The target was a Rap1a immunity protein domain-containing protein from an unclassified Pseudomonas.

Target sequence: MKAWTIGTGLLIFAVSGNALAMDGNGLLKACQGAVRFSDTRVMDDEFSSGYCFGVLQTVGEMMVVINPILKPEKQVCAPKGMTNEQAARITVKYLKENPSKLHQDGSSLVVFALLDSYPCMPNH

The starting binder was a 120-residue nanobody (VHH): QVQLVESGGGLVQAGGSLRLSCAASGSISRFYLMGWYRQAPGKQREVVATSTIGGFTIYADSVKGRFTISRDNDKNTVDLQMNNLKPEDTADYYCRAQRREGEWSYLGYWGQGTQVTVSS

Backbone model:
Amino acid sequence: MKAWTIGTGLLIFAVSGNALAMDGNGLLKACQGAVRFSDTRVMDDEFSSGYCFGVLQTVGEMMVVINPILKPEKQVCAPKGMTNEQAARITVKYLKENPSKLHQDGSSLVVFALLDSYPCMPNH
Amino acid sequence: QVQLVESGGGLVQAGGSLRLSCAASGSISRFYLMGWYRQAPGKQREVVATSTIGGFTIYADSVKGRFTISRDNDKNTVDLQMNNLKPEDTADYYCRAQRREGEWSYLGYWGQGTQVTVSS
């Protein structure tokens, strides 16, 4: 009764945690799978590819609301033709180049990756 | 094509209220985001309040508790109720509407603006 009741509550918590968070390590693995699919058309990890594109889709939709209220130097100006496939490639490159940040929140790292590639106020 | 028409601006005394209204015409589809921006003389245009089609709202810190944004998705309108107005709220107010253009880009439209002047 006692320890197993705690286990039940932990399972509910764990399901919620799985739905909410993946860090840069998990995001890198997932988006590498998405890029392999894009390059080869072989789906060898459906969950990872689906997760990667799901995160990218969600971040893209949230940027409609978030981007206009950011300071100009933090705003992302992606070109009209950029796709989630291209965003996955940009994200993988950024994560590989920034191993010291991989412990950070995956969604935030997507924004940082796109800001690195498409700042509205480029540094030069 | 798409036109945004603002109304409701004018001169008001500090502490007073105004209601701005914006109607989008020339579009058969709804906009994902509609909102209000303002630009005071010599300053950059800034966001005042925005609302998504699902009713998620964001307010600038300077207007929270005083301004309320609302929209009618069926009429493609967005209103801004401005209460307890202060002289620093004096600006040209612009309606903005946005729709998705690509997966990572959006097409935005601006109205011509309506002047709000708050006298002390």
């Amino acid at each position: 009764m006692k320890a197993w009741t705690i286990g039940t509550g932990l399972l509910i918590f764990a399901v919620s945690g799985n739905a909410l968070a993946m860090d840069g390590n998990g995001l890198l693995k997932a988006c590498q799978g998405a890029v392999r699919f894009s390059d080869t058309r072989v789906m060898d990890d459906e969950f990872s590819s689906g997760y990667c594109f799901g995160v990218l889709q969600t971040v893209g939709e949230m940027m409609v609301v978030i981007n206009p209220i950011l300071k100009p130097e933090k705003q992302v100006c992606a070109p009209k033709g950029m796709t989630n496939e291209q965003a996955a490639r940009i994200t993988v490159k950024y994560l590989k180049e920034n191993p010291s940040k991989l412990h950070q929140d995956g969604s935030s790292l997507v924004v940082f990756a796109l800001l690195d590639s498409y700042p509205c106020m480029p540094n030069h | 094509q798409v036109q945004l028409v603002e109304s409701g601006g004018g001169l008001v005394q500090a502490g007073g209220s105004l209601r701005l209204s914006c109607a989008a015409s020339g579009s058969i589809s709804r906009f994902y985001l509609m909102g209000w921006y303002r630009q005071a003389p010599g300053k950059q245009r800034e966001v005042v309040a925005t609302s998504t089609i699902g009713g998620f709202t964001i307010y600038a810190d300077s207007v929270k508790g005083r301004f309320t944004i609302s929209r009618d998705n069926d009429k493609n309108t967005v209103d801004l109720q401005m209460n307890n107005l202060k002289p620093e709220d004096t600006a040209d107010y612009y309606c903005r509407a946005q729709r998705r253009e690509g997966e990572w880009s959006y097409l935005g439209y601006w109205g011509q603006g309506t002047q709000v002047t708050v006298s002390s």

The site on the target was mostly helical. One stretch, from L56 to I69, offered nonpolar side chains such as V64 and V65 alongside polar Q57 and acidic E61. A loop from K80 to T83 and the helical residues N84, A87 and L114 completed it. The nanobody met this surface with its three variable loops, CDR1 to CDR3, and a little of its framework. Numbering here is sequential along each chain and follows no antibody scheme.

Every structure, gain, loss and tie described here was a computational estimate, not a measurement. Each design made one swap in the best binder so far, called the incumbent.

## Design 1: W104S

Per the predictions, W104S in CDR3 appeared to compromise binding severely. In the starting binder, the tryptophan lay against the target's L56, V59, G60, M82, T83, A87 and L114 and hydrogen-bonded to its N84. With serine, the binder could not be placed reliably. Serine can form hydrogen bonds, but it was probably far too small to cover this largely nonpolar patch. The starting binder remained the incumbent.

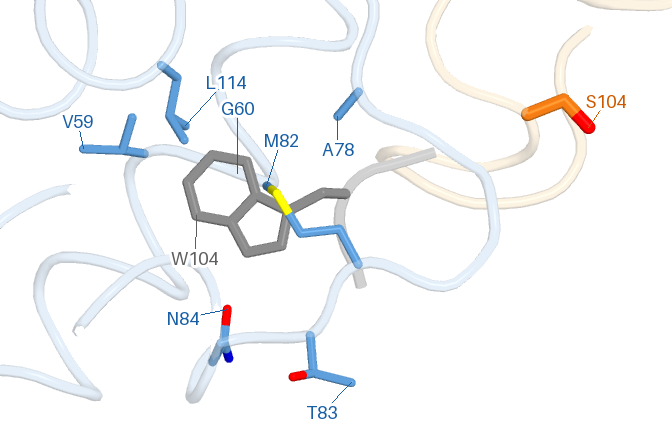
W104S is overlaid on the earlier pose, with the old side chain gray, the new one orange and target residues, including V59, M82, N84 and L114, blue. Each close-up shows one of several predicted models, with close polar atoms joined by dashes; the text goes by what most predictions agree on, which may be fewer bonds.

## Design 2: W104N

The swap under evaluation was W104N, and the result was a far looser predicted binder than the incumbent. No trustworthy arrangement of the complex emerged. Asparagine is larger than serine and, like tryptophan, carries a side-chain NH, so the result suggested that a hydrogen-bond donor could not stand in for the broad ring. W104 stayed.

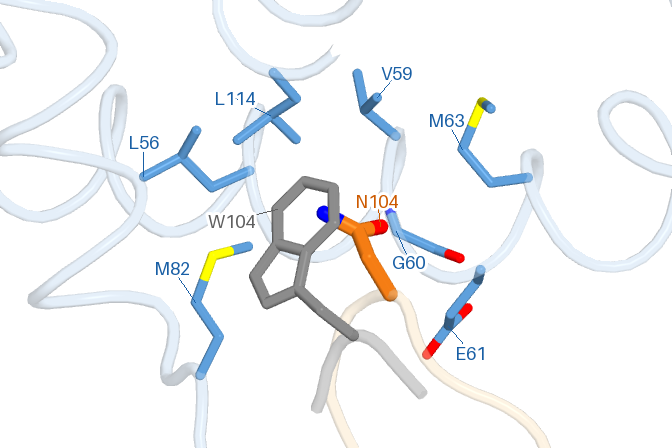
W104N is overlaid on the earlier pose, near target residues including L56, G60, M82 and L114.

## Design 3: G102Y

G102Y, in the binder's CDR3, strengthened predicted binding. Glycine had only grazed the target's K80, whereas tyrosine rested on T83 in the same loop. The binder also shifted, bringing its Y32, V47 and R100 against the target's V65, P68 and Q57, respectively. In exchange, binder E101 left target K80, and binder W104 left target V59.

The gain may have come from the added surface, from a less flexible CDR3 once glycine was gone, or from the new seating as a whole. This design became the incumbent.

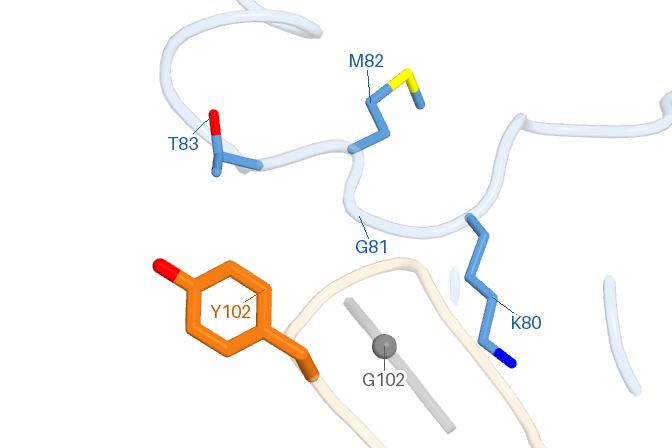
G102Y is shown beside target residues K80, G81, M82 and T83.

## Design 4: Y106W

Y106W improved computed binding. The CDR3 tyrosine had leaned on the target's V64, and tryptophan kept that contact while also reaching the target's E61. These two residues sit about a helical turn apart, so the larger ring plausibly spanned both the valine and the carbon portion of the glutamate. The swap was carried forward, making the incumbent G102Y+Y106W.

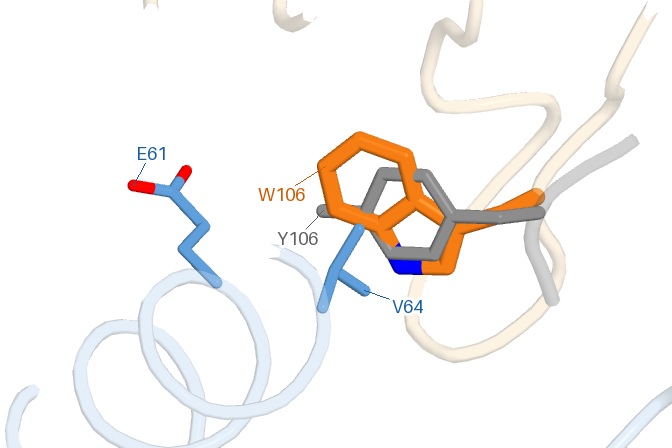
Y106W is shown with target residues E61 and V64.

## Design 5: I53L

In a word, the predicted effect of I53L was neutral. Neither isoleucine nor leucine at this CDR2 position kept up any contact with the target, and the two are alike in size and greasiness, so the interface probably saw little difference. The incumbent kept I53.

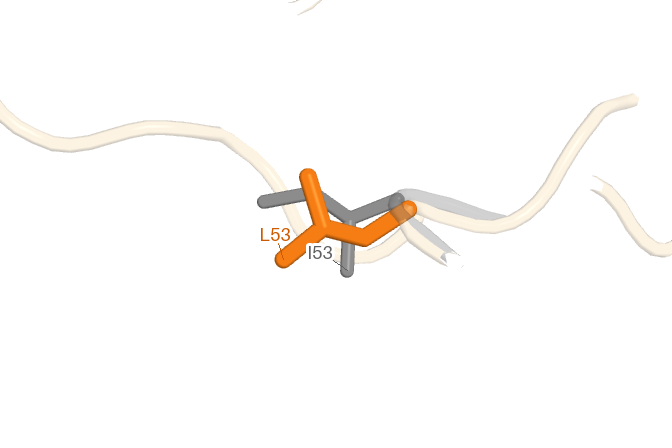
I53L is shown with no target residue near enough to draw.

## Design 6: L107V

Per the computation, L107V appeared to be about neutral. Although this CDR3 residue directly followed the binder's W106, neither leucine nor the shorter valine touched the target consistently. Belonging to a binding loop does not by itself put a side chain in the interface. The swap was not kept.

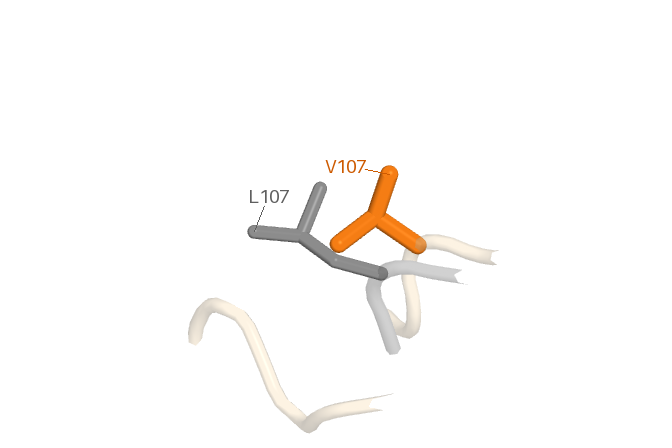
L107V is shown without target residues, none being close enough.

## Design 7: T52V

Next came T52V in CDR2, and the resulting binder was predicted to hold the target much more loosely than the incumbent. Threonine had sat against the target's V65, and with valine there was no dependable pose.

The swap replaces a hydroxyl with a methyl at nearly the same size, which might seem ideal beside a valine, so the contact did not explain the loss. The hydroxyl may have helped hold CDR2 in shape. T52 was retained.

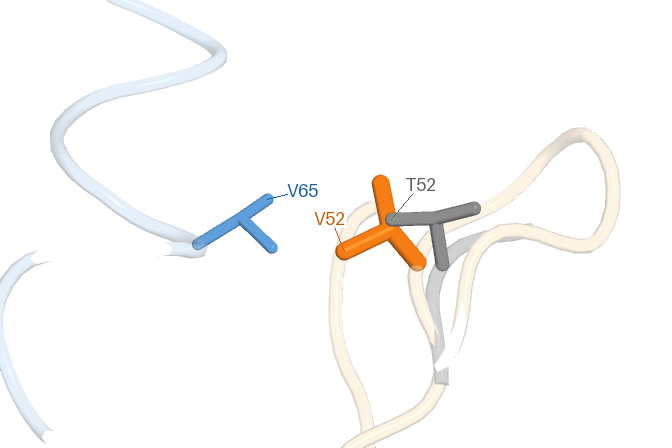
T52V is overlaid on the earlier pose beside target residue V65.

## Design 8: E103H

E103H, in the binder's CDR3, greatly weakened modelled binding. Glutamate had lain against the target's T83 and N84 and hydrogen-bonded to the N84 backbone, while histidine only brushed the target's Q57 and N84.

The binder moved. Its Y32 gained a hydrogen bond to target E61, and its Y37 gained one to the backbone of target V65, plus a contact with target I69. Meanwhile, binder Y32 and F56 came off target V65, and binder V47 came off target P68. The new contacts apparently could not repay these losses and that of the N84 bond. The incumbent stood.

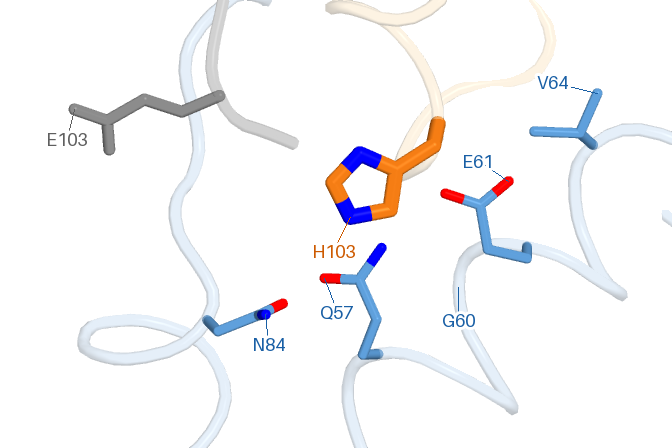
E103H is shown with the old binder overlaid on the new pose, near target residues including Q57, E61 and N84.

## Design 9: Y102F

Y102F had essentially no effect on predicted binding. Removing the hydroxyl reduced this CDR3 residue's contact with the target's T83 to a light touch. That suggested the earlier benefit of tyrosine depended little on its hydroxyl or on close contact with T83, and more on having a ring or simply replacing glycine. Y102 stayed.

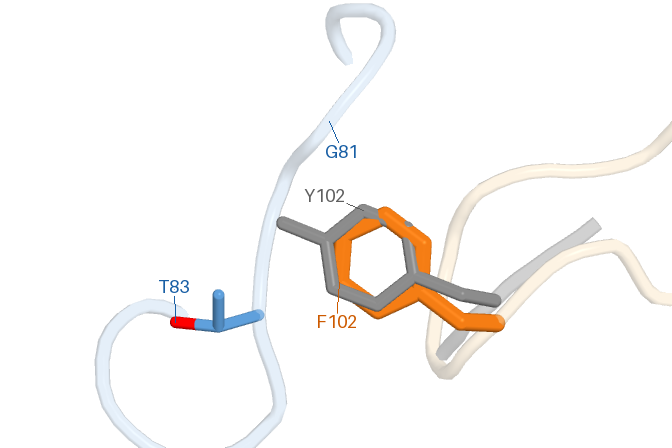
Y102F is shown with target residues G81 and T83.

## Design 10: Y32F

Summed up in a word, Y32F was computed to be neutral. Both rings at this CDR1 position rested on the target's V65. A valine side chain offers no hydrogen-bond partner, so the ring was probably what mattered for that contact. The incumbent kept Y32.

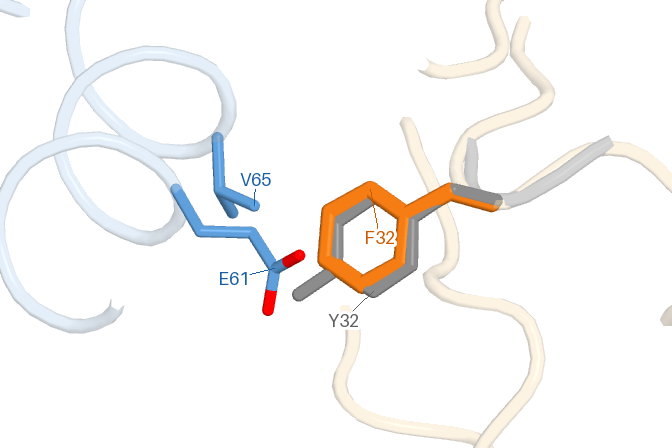
Y32F is shown with target residues E61 and V65.

## Design 11: E103Y

Per the modelling, E103Y appeared to compromise binding badly. Where glutamate had engaged the target's T83 and the backbone of its N84, tyrosine left the binder's placement uncertain. A carboxylate is a good acceptor for a backbone NH, and a bulky ring, whether histidine or tyrosine, seemed a poor substitute. The swap was discarded.

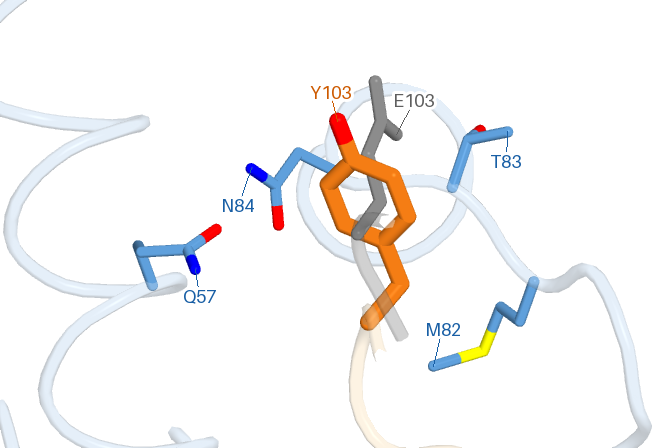
E103Y is shown with target residues Q57, M82, T83 and N84.

## Design 12: W104F

With W104F under evaluation, the prediction was a far looser binder than the incumbent. The tryptophan had been nestled among the target's L56, G60, M82, T83, N84, A87 and L114, with a hydrogen bond to N84 and a backbone-to-backbone one with M82. Phenylalanine gave no reliable complex.

Being aromatic was apparently not enough. Phenylalanine is smaller and lacks the ring NH, and together with serine and asparagine it pointed to a need for tryptophan's full shape, perhaps with its donor too. W104 remained.

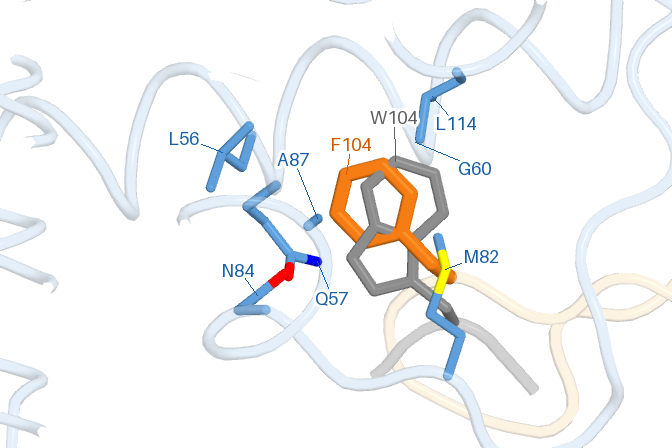
W104F is shown among target residues including L56, M82, N84, A87 and L114.

## Design 13: L107E

L107E, in the binder's CDR3, left expected binding about as it was. Glutamate, like leucine and valine, formed no lasting contact with the target. That even a new charge was tolerated suggested this side chain lay outside the interface. The incumbent was unchanged.

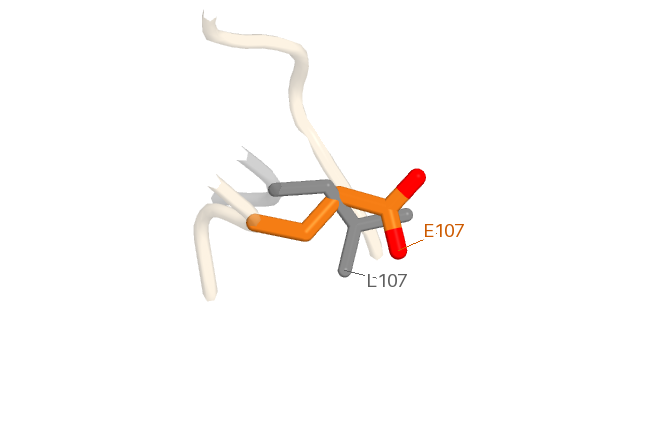
L107E is shown with no target residue within drawing distance.

## Design 14: Y32K

Y32K weakened predicted binding. Tyrosine had rested on the target's V65, while lysine touched its E61, V64 and V65 and formed a salt bridge with E61. Elsewhere, binder L33 reached target P68, and binder Y37 and Q98 hydrogen-bonded to the target backbone at P68 and V64, respectively.

However, the binder's L33, V47 and F56 lost their respective contacts with the target's V64, P68 and V65. Charged groups must shed water to pair, and the salt bridge may have been worth less than the ring and the nonpolar packing it displaced. Y32 stayed.

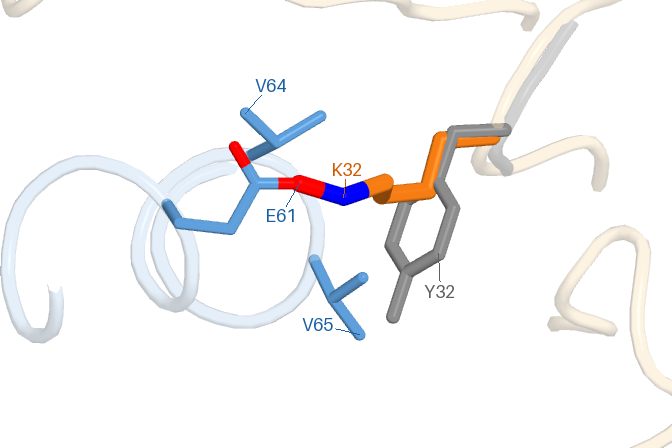
Y32K is shown with the old binder overlaid on the new pose, beside target residues E61, V64 and V65.

## Design 15: F56S

Put briefly, the prediction for F56S was far worse. This CDR2 phenylalanine had covered the target's V65, and with serine the binder found no convincing position. A small polar side chain probably left a gap in the nonpolar cluster around that valine. The incumbent kept F56.

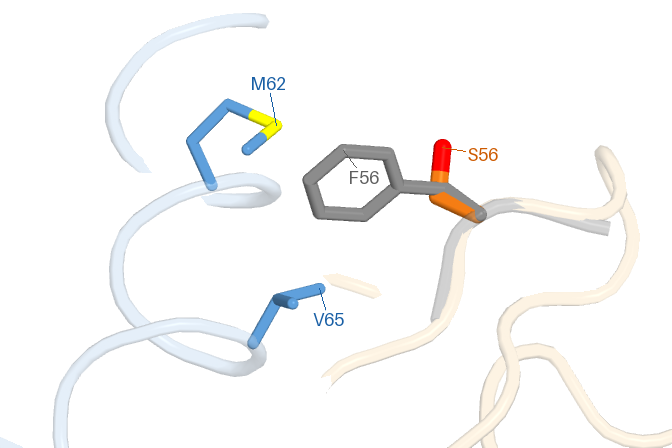
F56S is overlaid on the earlier pose near target residues M62 and V65.

## Design 16: E103D

Per the predictions, E103D appeared to boost binding. Aspartate preserved glutamate's contacts with the target's T83 and N84, including the hydrogen bond to the N84 backbone.

Around it, binder Y32 gained contact with target V64, binder Y102 reached target G81, and binder R100 hydrogen-bonded to the backbone of target Q57. Packing was lost between binder R100 and target E61 and between binder W104 and target T83, as was a hydrogen bond from binder S105 to the backbone of target G81.

Unlike histidine and tyrosine, aspartate retains the carboxylate. Holding it on a chain one carbon shorter may have cost less flexibility and let CDR3 settle better. The swap joined the incumbent.

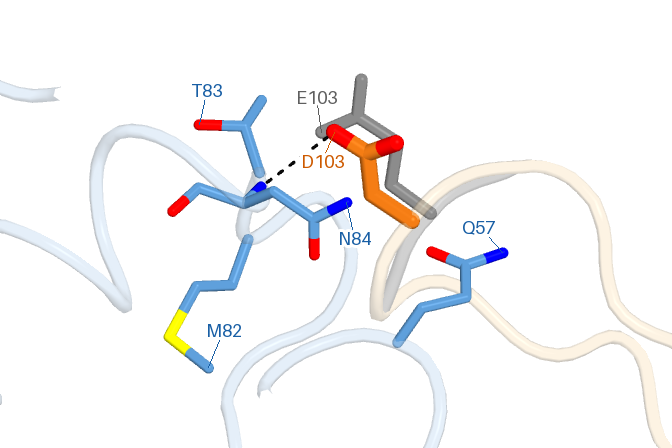
E103D is shown with target residues Q57, M82, T83 and N84.

## Design 17: Q98K

The swap evaluated here was Q98K in CDR3, and it gave a much looser computed binder than the incumbent. Glutamine had only skimmed the target's V64, yet with lysine the complex could not be modelled with confidence. So faint a contact did not explain the drop, though a longer, charged side chain may have disturbed the base of the loop. Q98 was kept.

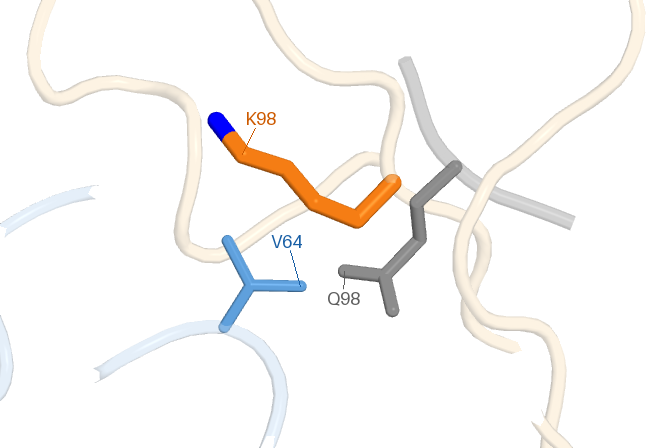
Q98K is shown beside target residue V64.

## The resulting binder and what the target favored

The best design overall was G102Y+E103D+Y106W, with every retained swap in CDR3. It was predicted to bind far better than the start, and its modelled interface was confident.

Final sequence: QVQLVESGGGLVQAGGSLRLSCAASGSISRFYLMGWYRQAPGKQREVVATSTIGGFTIYADSVKGRFTISRDNDKNTVDLQMNNLKPEDTADYYCRAQRREYDWSWLGYWGQGTQVTVSS

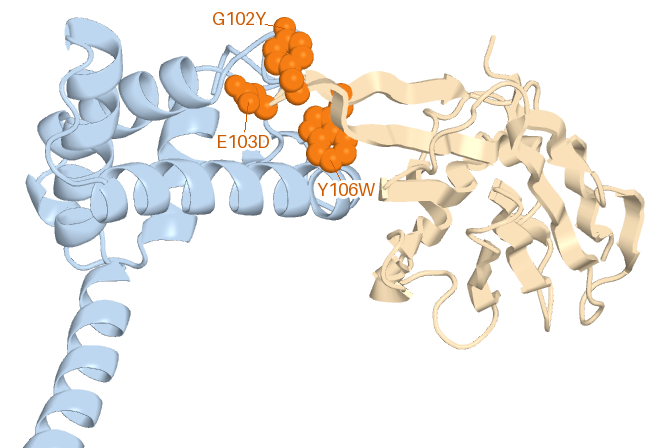
The whole final complex is shown with the target pale blue, the binder pale orange and the side chains changed by G102Y+E103D+Y106W as orange spheres.

The predictions favored a binder anchored by tryptophan at 104, set among the target's L56, V59, G60, M63, M82, A87 and L114 and hydrogen-bonded to its N84. Beside it, they favored a carboxylate at 103 for the target's N84 backbone, aspartate ahead of glutamate. Tyrosine or phenylalanine suited binder position 102 by the target's loop, and tryptophan suited 106 across the target's E61 and V64.

A second, largely nonpolar patch formed around the target's V65, where the predictions favored an aromatic ring at binder position 32, phenylalanine at 56 and threonine at 52. The binder's L33, V47 and I58 extended this patch, and its R100 formed a salt bridge with target E61, but none of those was varied. Binder positions 53 and 107 were indifferent to the swaps tried.

The changes to avoid in the binder, by these predictions, were shrinking W104 or F56, putting a ring at 103, replacing T52 with valine, and introducing lysine at 32 or 98.